# Fitting a helical minibinder to ATP synthase subunit F

A glutamate stands out among the leucines, isoleucines and valines on one face of A-type ATP synthase subunit F from the Asgard group. It puts a negative charge in a largely hydrophobic site, which our 91-residue minibinder meets with three helices. Every structure and outcome described here is computed, and none has been measured.

Target sequence: MKITAVADEDTVLGLKLAGVNETYIVNTPLEAESKIRELSTRSDVGLIIITEQLGSKIRKLIQDIIRKGVPIILEIPDKTGALKEAEDPIRELVKKAVGVDIKIGKHR

Starting binder: DEEEEDEEEESELSIAATFLAIIREKLSELLENINEFSRKQLRELSKALKELEEVFKNFGKKYDSPKVKKYAERMIKYLKEQQEIVEELAS

Folding the sequences together gives this model.
């Protein structure tokens, strides 16, 4: 039903610009864990986006949710990491803006 | 207030497009494991795909740009195709 995000302030700004409206700024792993647990109990939350940096600090909780299968967890780089990935192969795709769906599978 | 304003790759549109491209890529990686999903997980994935369609639809409407609209339409088509597969597997 809803897409939510839990991330640092800069990443939340980027996600809001992308159209993810229910976002939560967290600054510590404890805050992240508390918010993820709260969101995981909501039946109207289908997807939680979290940064890889935060996810790595609460890995046991993330793995628990992944094992249960609901909600779906999507880990993304934070804004700094996203911009670094855009400097390499992703940057060419973003510059084209329209060609992003053409063979993005080889990125590493 | 330093002058980084002319870096066109750091504009609001560029930032939004970058995050949407990354979300799609990470979603695509998740979907590589779709055959390992339970029916419960497939139902939640179907809901998530539908929500992502709305995100791309609103992105296409937010920026009055033919390139943005075309990008959003392509992503919505992809998401709809994945949702159909997911619902078939969940049924």

At the start, the binder's Lys26 forms a salt bridge with that glutamate, Glu52. Also on helix 1, Phe19 nestles among target residues including Leu15, Ile76 and Ala82. Helix 2 runs past the target's Val70 and N-terminus, while helix 3 reaches its Val98. Each mutant is made from the running best and compared with it.

## Around the target's Glu52, Val70 and Ala18

Glu10Arg + Lys26Arg + Tyr71Arg leaves predicted binding unchanged. Arg26 keeps the bridge to Glu52 and also pairs with the target's Glu85, while Arg10 and Arg71 find no lasting partner. The binder shifts, and its Glu25 ends up near Glu85, where repulsion may offset the new attraction.

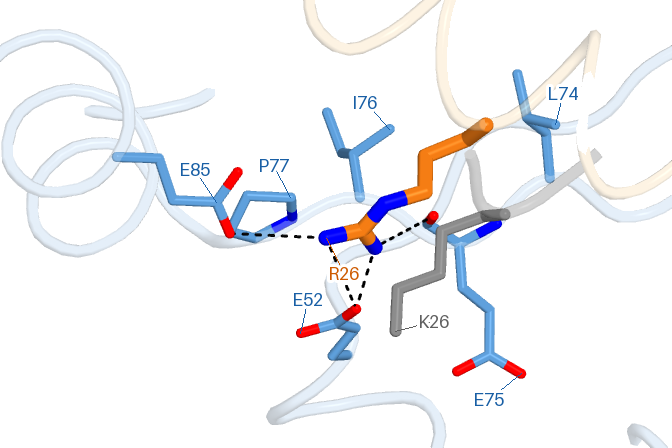
Lys26Arg, with the old side chain in gray, the new one in orange and target residues, including Glu52 and Glu85, in blue. Each close-up shows one of several predicted models, with close polar atoms joined by dashes; the text goes by what most predictions agree on, which may be fewer bonds.

Lys40Arg + Glu44Leu also makes no appreciable difference to predicted binding. Both helix 2 positions stay against the target's Val70, and the leucine extends to its Met1. A nonpolar side chain looks compatible here, but the pair brings no net benefit.

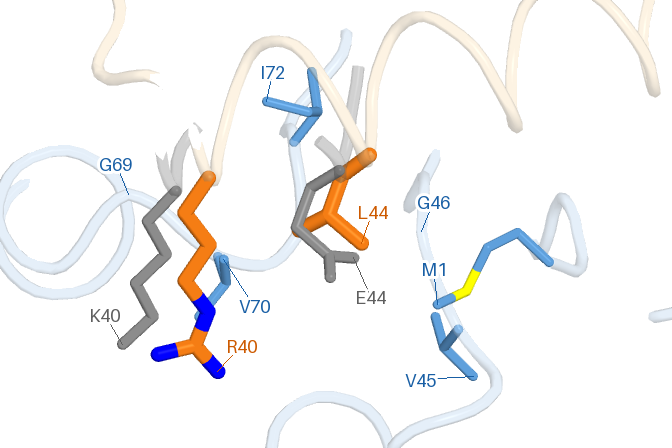
Lys40Arg and Glu44Leu beside the target's Met1, Val70 and Ile72.

With Glu10Ala + Leu20Phe + Lys47Arg, predicted binding is sharply reduced. The binder can no longer be placed reliably, so there are no new contacts to read. Leu20 normally rests on the target's Ala18, where a ring may be too bulky, though the other substitutions could contribute.

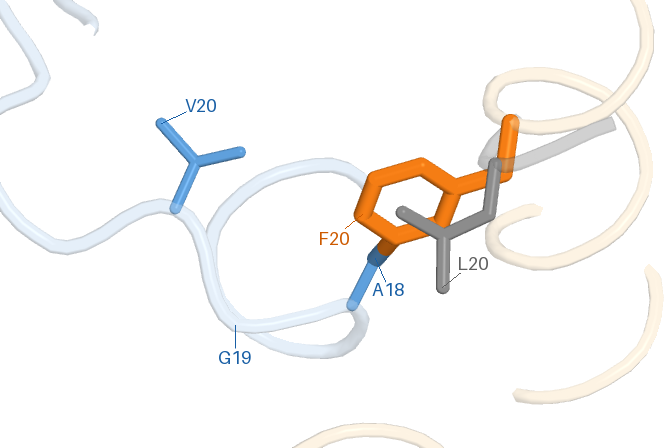
Leu20Phe near the target's Ala18, Gly19 and Val20.

Glu9Pro + Lys40Met + Lys47His holds predicted binding level. Met40 takes over the lysine's contact with the target's Val70, suggesting that the charge is dispensable there. His47 leans more fully on the target's Met1, and position 9 stays out of the interface.

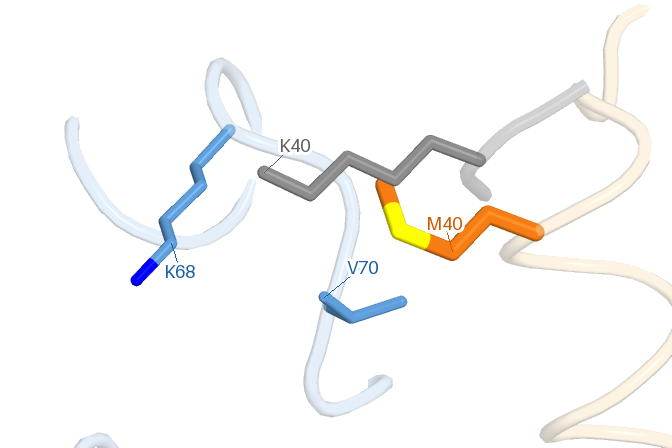
Lys40Met alongside the target's Lys68 and Val70.

## Helix 3 and the target's Ala97

Tyr71Phe improves predicted binding and becomes the running best. The tyrosine only grazes the target's Ala97, whereas phenylalanine settles against both Ala97 and Leu93. Losing the hydroxyl probably lets the ring sit more comfortably on this nonpolar helix. Elsewhere, the binder's Met75 reaches Leu93, and its Lys62 gains a hydrogen bond to the backbone of the target's Leu17.

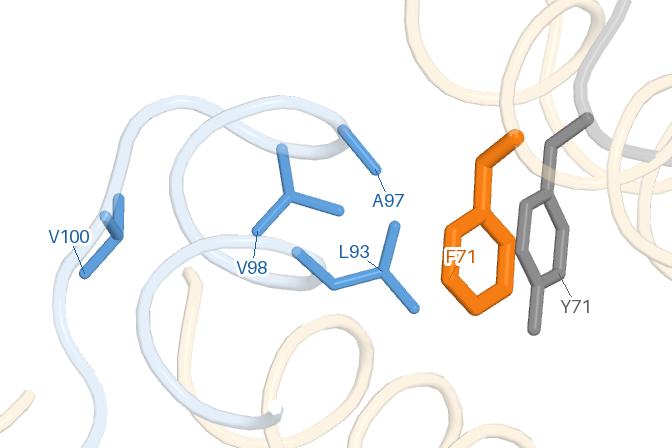
Tyr71Phe with the target's Leu93, Ala97 and Val98.

Glu12Asp + Phe71Tyr reduces predicted binding. Asp12 still touches the target's Leu17, but the restored tyrosine disengages, and the new Met75 and Lys62 contacts vanish. Since this undoes the preceding single substitution, position 71 is the likelier cause.

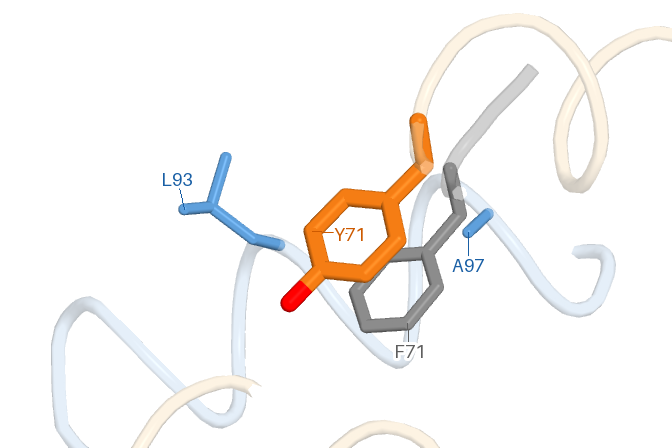
Phe71Tyr opposite the target's Leu93 and Ala97.

## The middle of helix 1 and the target's N-terminus

Leu20Trp + Ile22His + Lys47Tyr greatly reduces predicted binding. Trp20 stays on the target's Ala18 and even hydrogen-bonds to its backbone, while Tyr47 remains on Met1. His22, however, keeps only Ile76 and Pro77 of the isoleucine's target neighbors, losing Ala82 and Ile90. The binder's Phe19 loses Ala82 too. Bulk at 20, polarity at 22 or both may unsettle the helix.

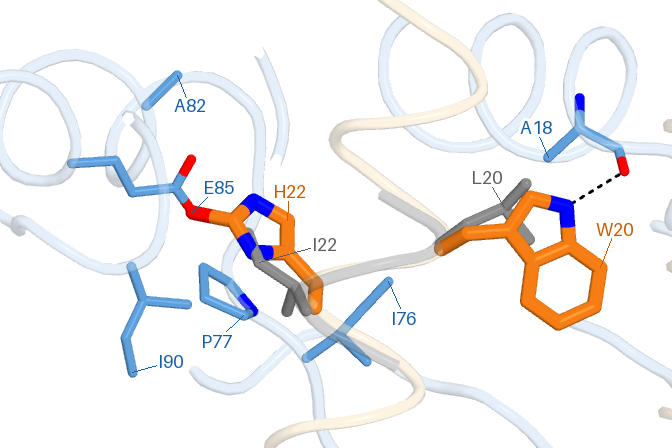
Leu20Trp and Ile22His among the target's Ala18, Ile76, Pro77, Ala82 and Ile90.

For Lys47Tyr alone, predicted binding is unchanged. Either side chain lies against the target's Met1. This makes a useful control, because it points to positions 20 and 22 as the source of the previous loss, without separating them.

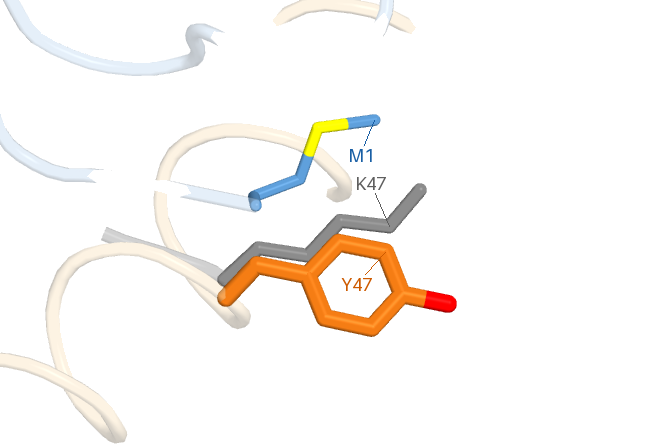
Lys47Tyr next to the target's Met1.

Glu7Tyr + Lys26Met lowers predicted binding. Tyr7 merely brushes the target's C-terminal tail. Met26 preserves the contacts with the target's Leu74 and Ile76 but has no charge to offer Glu52. The missing salt bridge is a plausible cause, although the binder also loses the Lys62 hydrogen bond and Phe71's contact with Leu93.

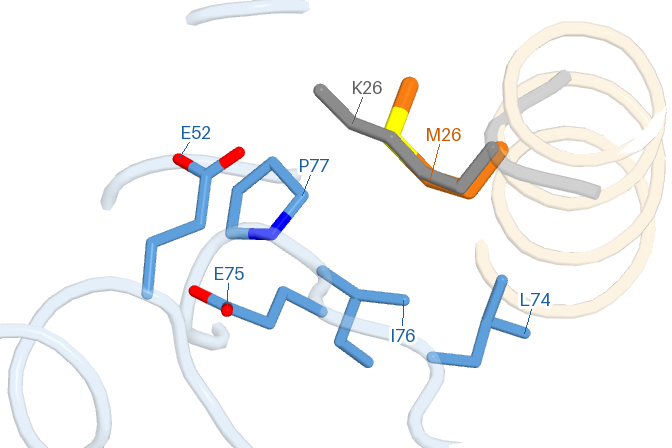
Lys26Met with the target's Glu52, Leu74 and Ile76.

After Glu51Leu + Lys62Trp + Val68Trp, predicted binding falls steeply. Leu51 adds the target's Lys2 to its neighbors Met1 and Ile3, but the binder moves and neither tryptophan holds on to the target. The hydrogen bonds from position 62 to Leu17 and from position 68 to Ala97 both disappear. The latter joins backbone to backbone, a reminder that swapping side chains can disturb main-chain contacts too.

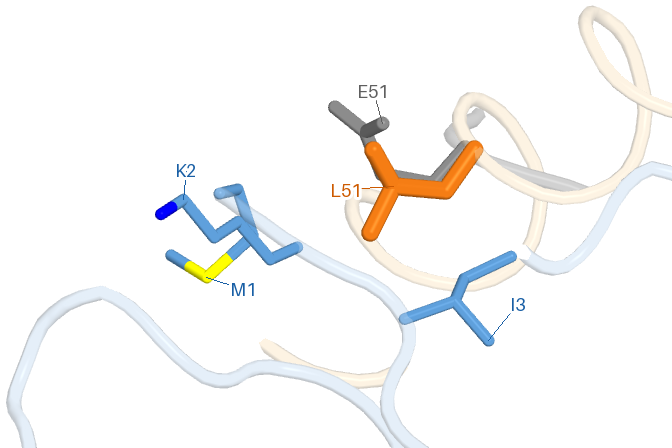
Glu51Leu against the target's Met1, Lys2 and Ile3.

Glu10Met + Ile22Thr + Leu45Val gives reduced predicted binding. Met10 finds the target's Val100 and Val45 rests on its Ile72, yet Thr22 gives up Ala82 and Ile90, just as histidine does. The repetition suggests that position 22 needs a nonpolar side chain of some reach, though neither substitution is tested alone.

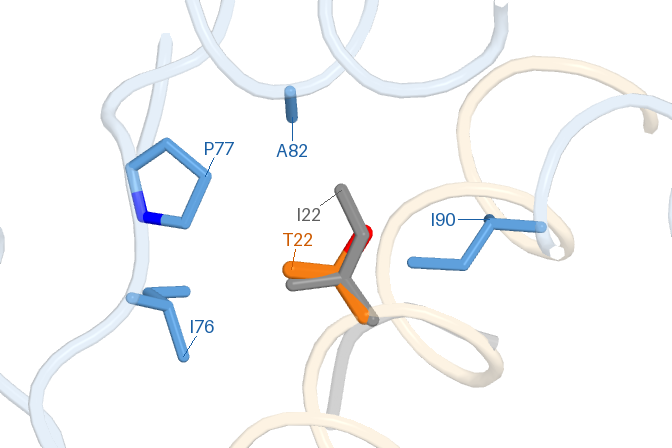
Ile22Thr amid the target's Ile76, Pro77, Ala82 and Ile90.

## The contact faces of helices 2 and 3, and the acidic patch

Glu44Val + Met75Ala improves predicted binding, and both join Phe71 in the running best. Val44 keeps the target's Val70 and adds Gly46, while the binder's Gln41 gains a hydrogen bond to the backbone of Gly69. The improvement comes despite losing Met75's contact with Leu93 and the Lys62 hydrogen bond. Because the earlier mutant with Leu44 is neutral, valine's compact shape may matter more than hydrophobicity alone, but Ala75 could share the credit.

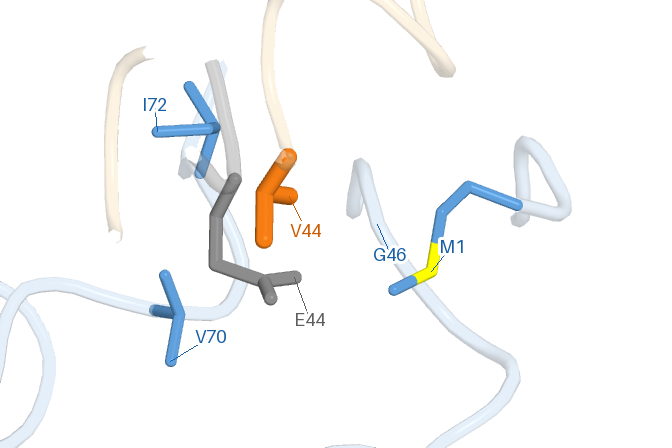
Glu44Val with the target's Met1, Gly46, Val70 and Ile72.

Asp64Tyr + Arg74Tyr brings a large reduction in predicted binding, and no dependable arrangement of the complex emerges. Neither original residue, one in a loop and one on helix 3, consistently touches the target, so the contacts do not explain this result.

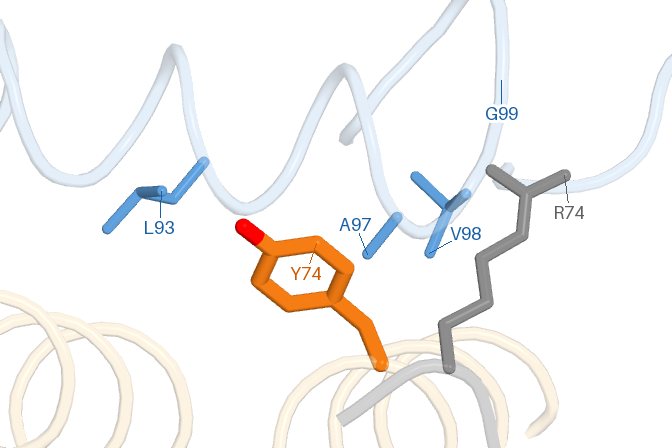
Arg74Tyr shown with the target's Leu93, Ala97 and Val98.

With Lys26Arg + Ala48Val + Val55Ile, predicted binding is improved, and all three are carried forward. Arginine's broad charged group bridges the target's Glu52 and Glu85, and the residue also hydrogen-bonds to the backbone of Glu75. On helix 2, Val48 fits against the target's Gly46 and Leu47, replacing alanine's glancing contacts, and Ile55 stays on Gly19. Arg26 also appears in the neutral first mutant, so the gain may depend on its surroundings or come from helix 2.

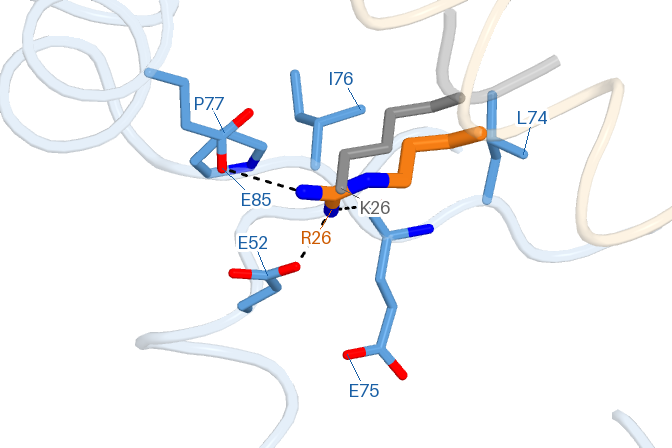
Lys26Arg among the target's Glu52, Leu74, Glu75 and Glu85.

## The start of helix 1 and the target's tail

Glu10Leu + Asp64Asn leaves predicted binding about where it was. Position 10 trades the target's Lys103 for Val100, and position 64 remains uninvolved. Meanwhile, the binder's Leu13 and Lys67 part from the target's Ile102 and Lys96, respectively.

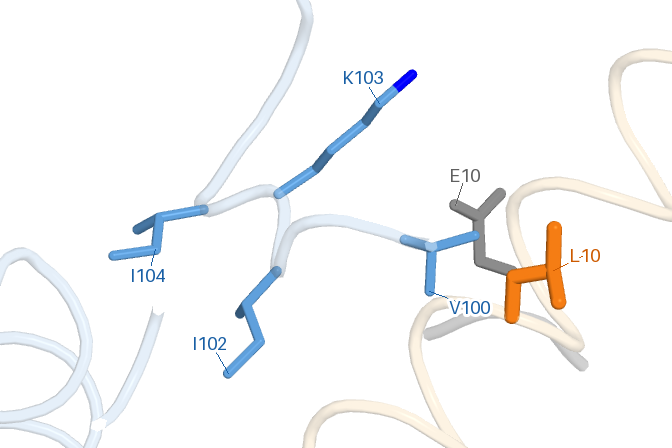
Glu10Leu near the target's Val100, Ile102 and Lys103.

For Glu2Leu + Glu10Trp + Glu12Lys, predicted binding is again unchanged. Trp10 lies against the target's Lys95 and Val98, and Leu2 makes no persistent contact. Lys12 touches the target's Leu17 despite the reversed charge, which suggests that this contact relies on the hydrocarbon part of the side chain.

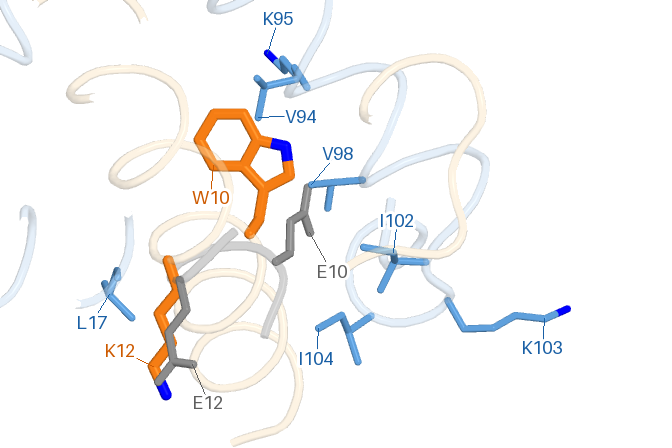
Glu10Trp and Glu12Lys with the target's Leu17, Lys95, Val98 and Lys103.

## The whole interface

The best design overall carries Lys26Arg + Glu44Val + Ala48Val + Val55Ile + Tyr71Phe + Met75Ala. Its predicted binding is greatly improved over the start, and its interface is modelled with confidence.

Final binder: DEEEEDEEEESELSIAATFLAIIRERLSELLENINEFSRKQLRVLSKVLKELEEIFKNFGKKYDSPKVKKFAERAIKYLKEQQEIVEELAS

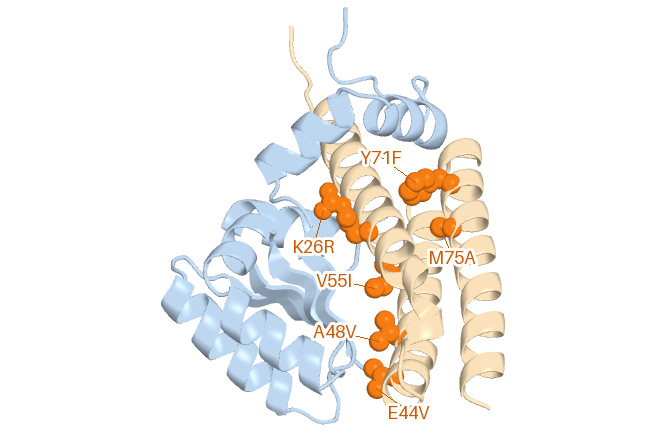
The final complex, with the target in pale blue, the binder in pale orange and side chains that differ from the start as orange spheres.

The predictions favor a hydrophobic center on binder helix 1, made of Phe19, Leu20, Ile22 and Ile23, with a positive charge at position 26 facing the target's Glu52. Arginine there also reaches Glu85. Along helix 2 they favor branched nonpolar side chains, valine at 44 and 48 and isoleucine at 55, though each arrives alongside other substitutions. The clearest single preference is for phenylalanine over tyrosine at 71, facing the target's Ala97.

Binder positions 10, 40 and 47 accept varied side chains with little predicted effect. The changes to avoid, all inferred from combined substitutions, are aromatic bulk at 20, polar residues at 22, loss of the charge at 26, and large aromatics introduced together at 62 and 68 or at 64 and 74.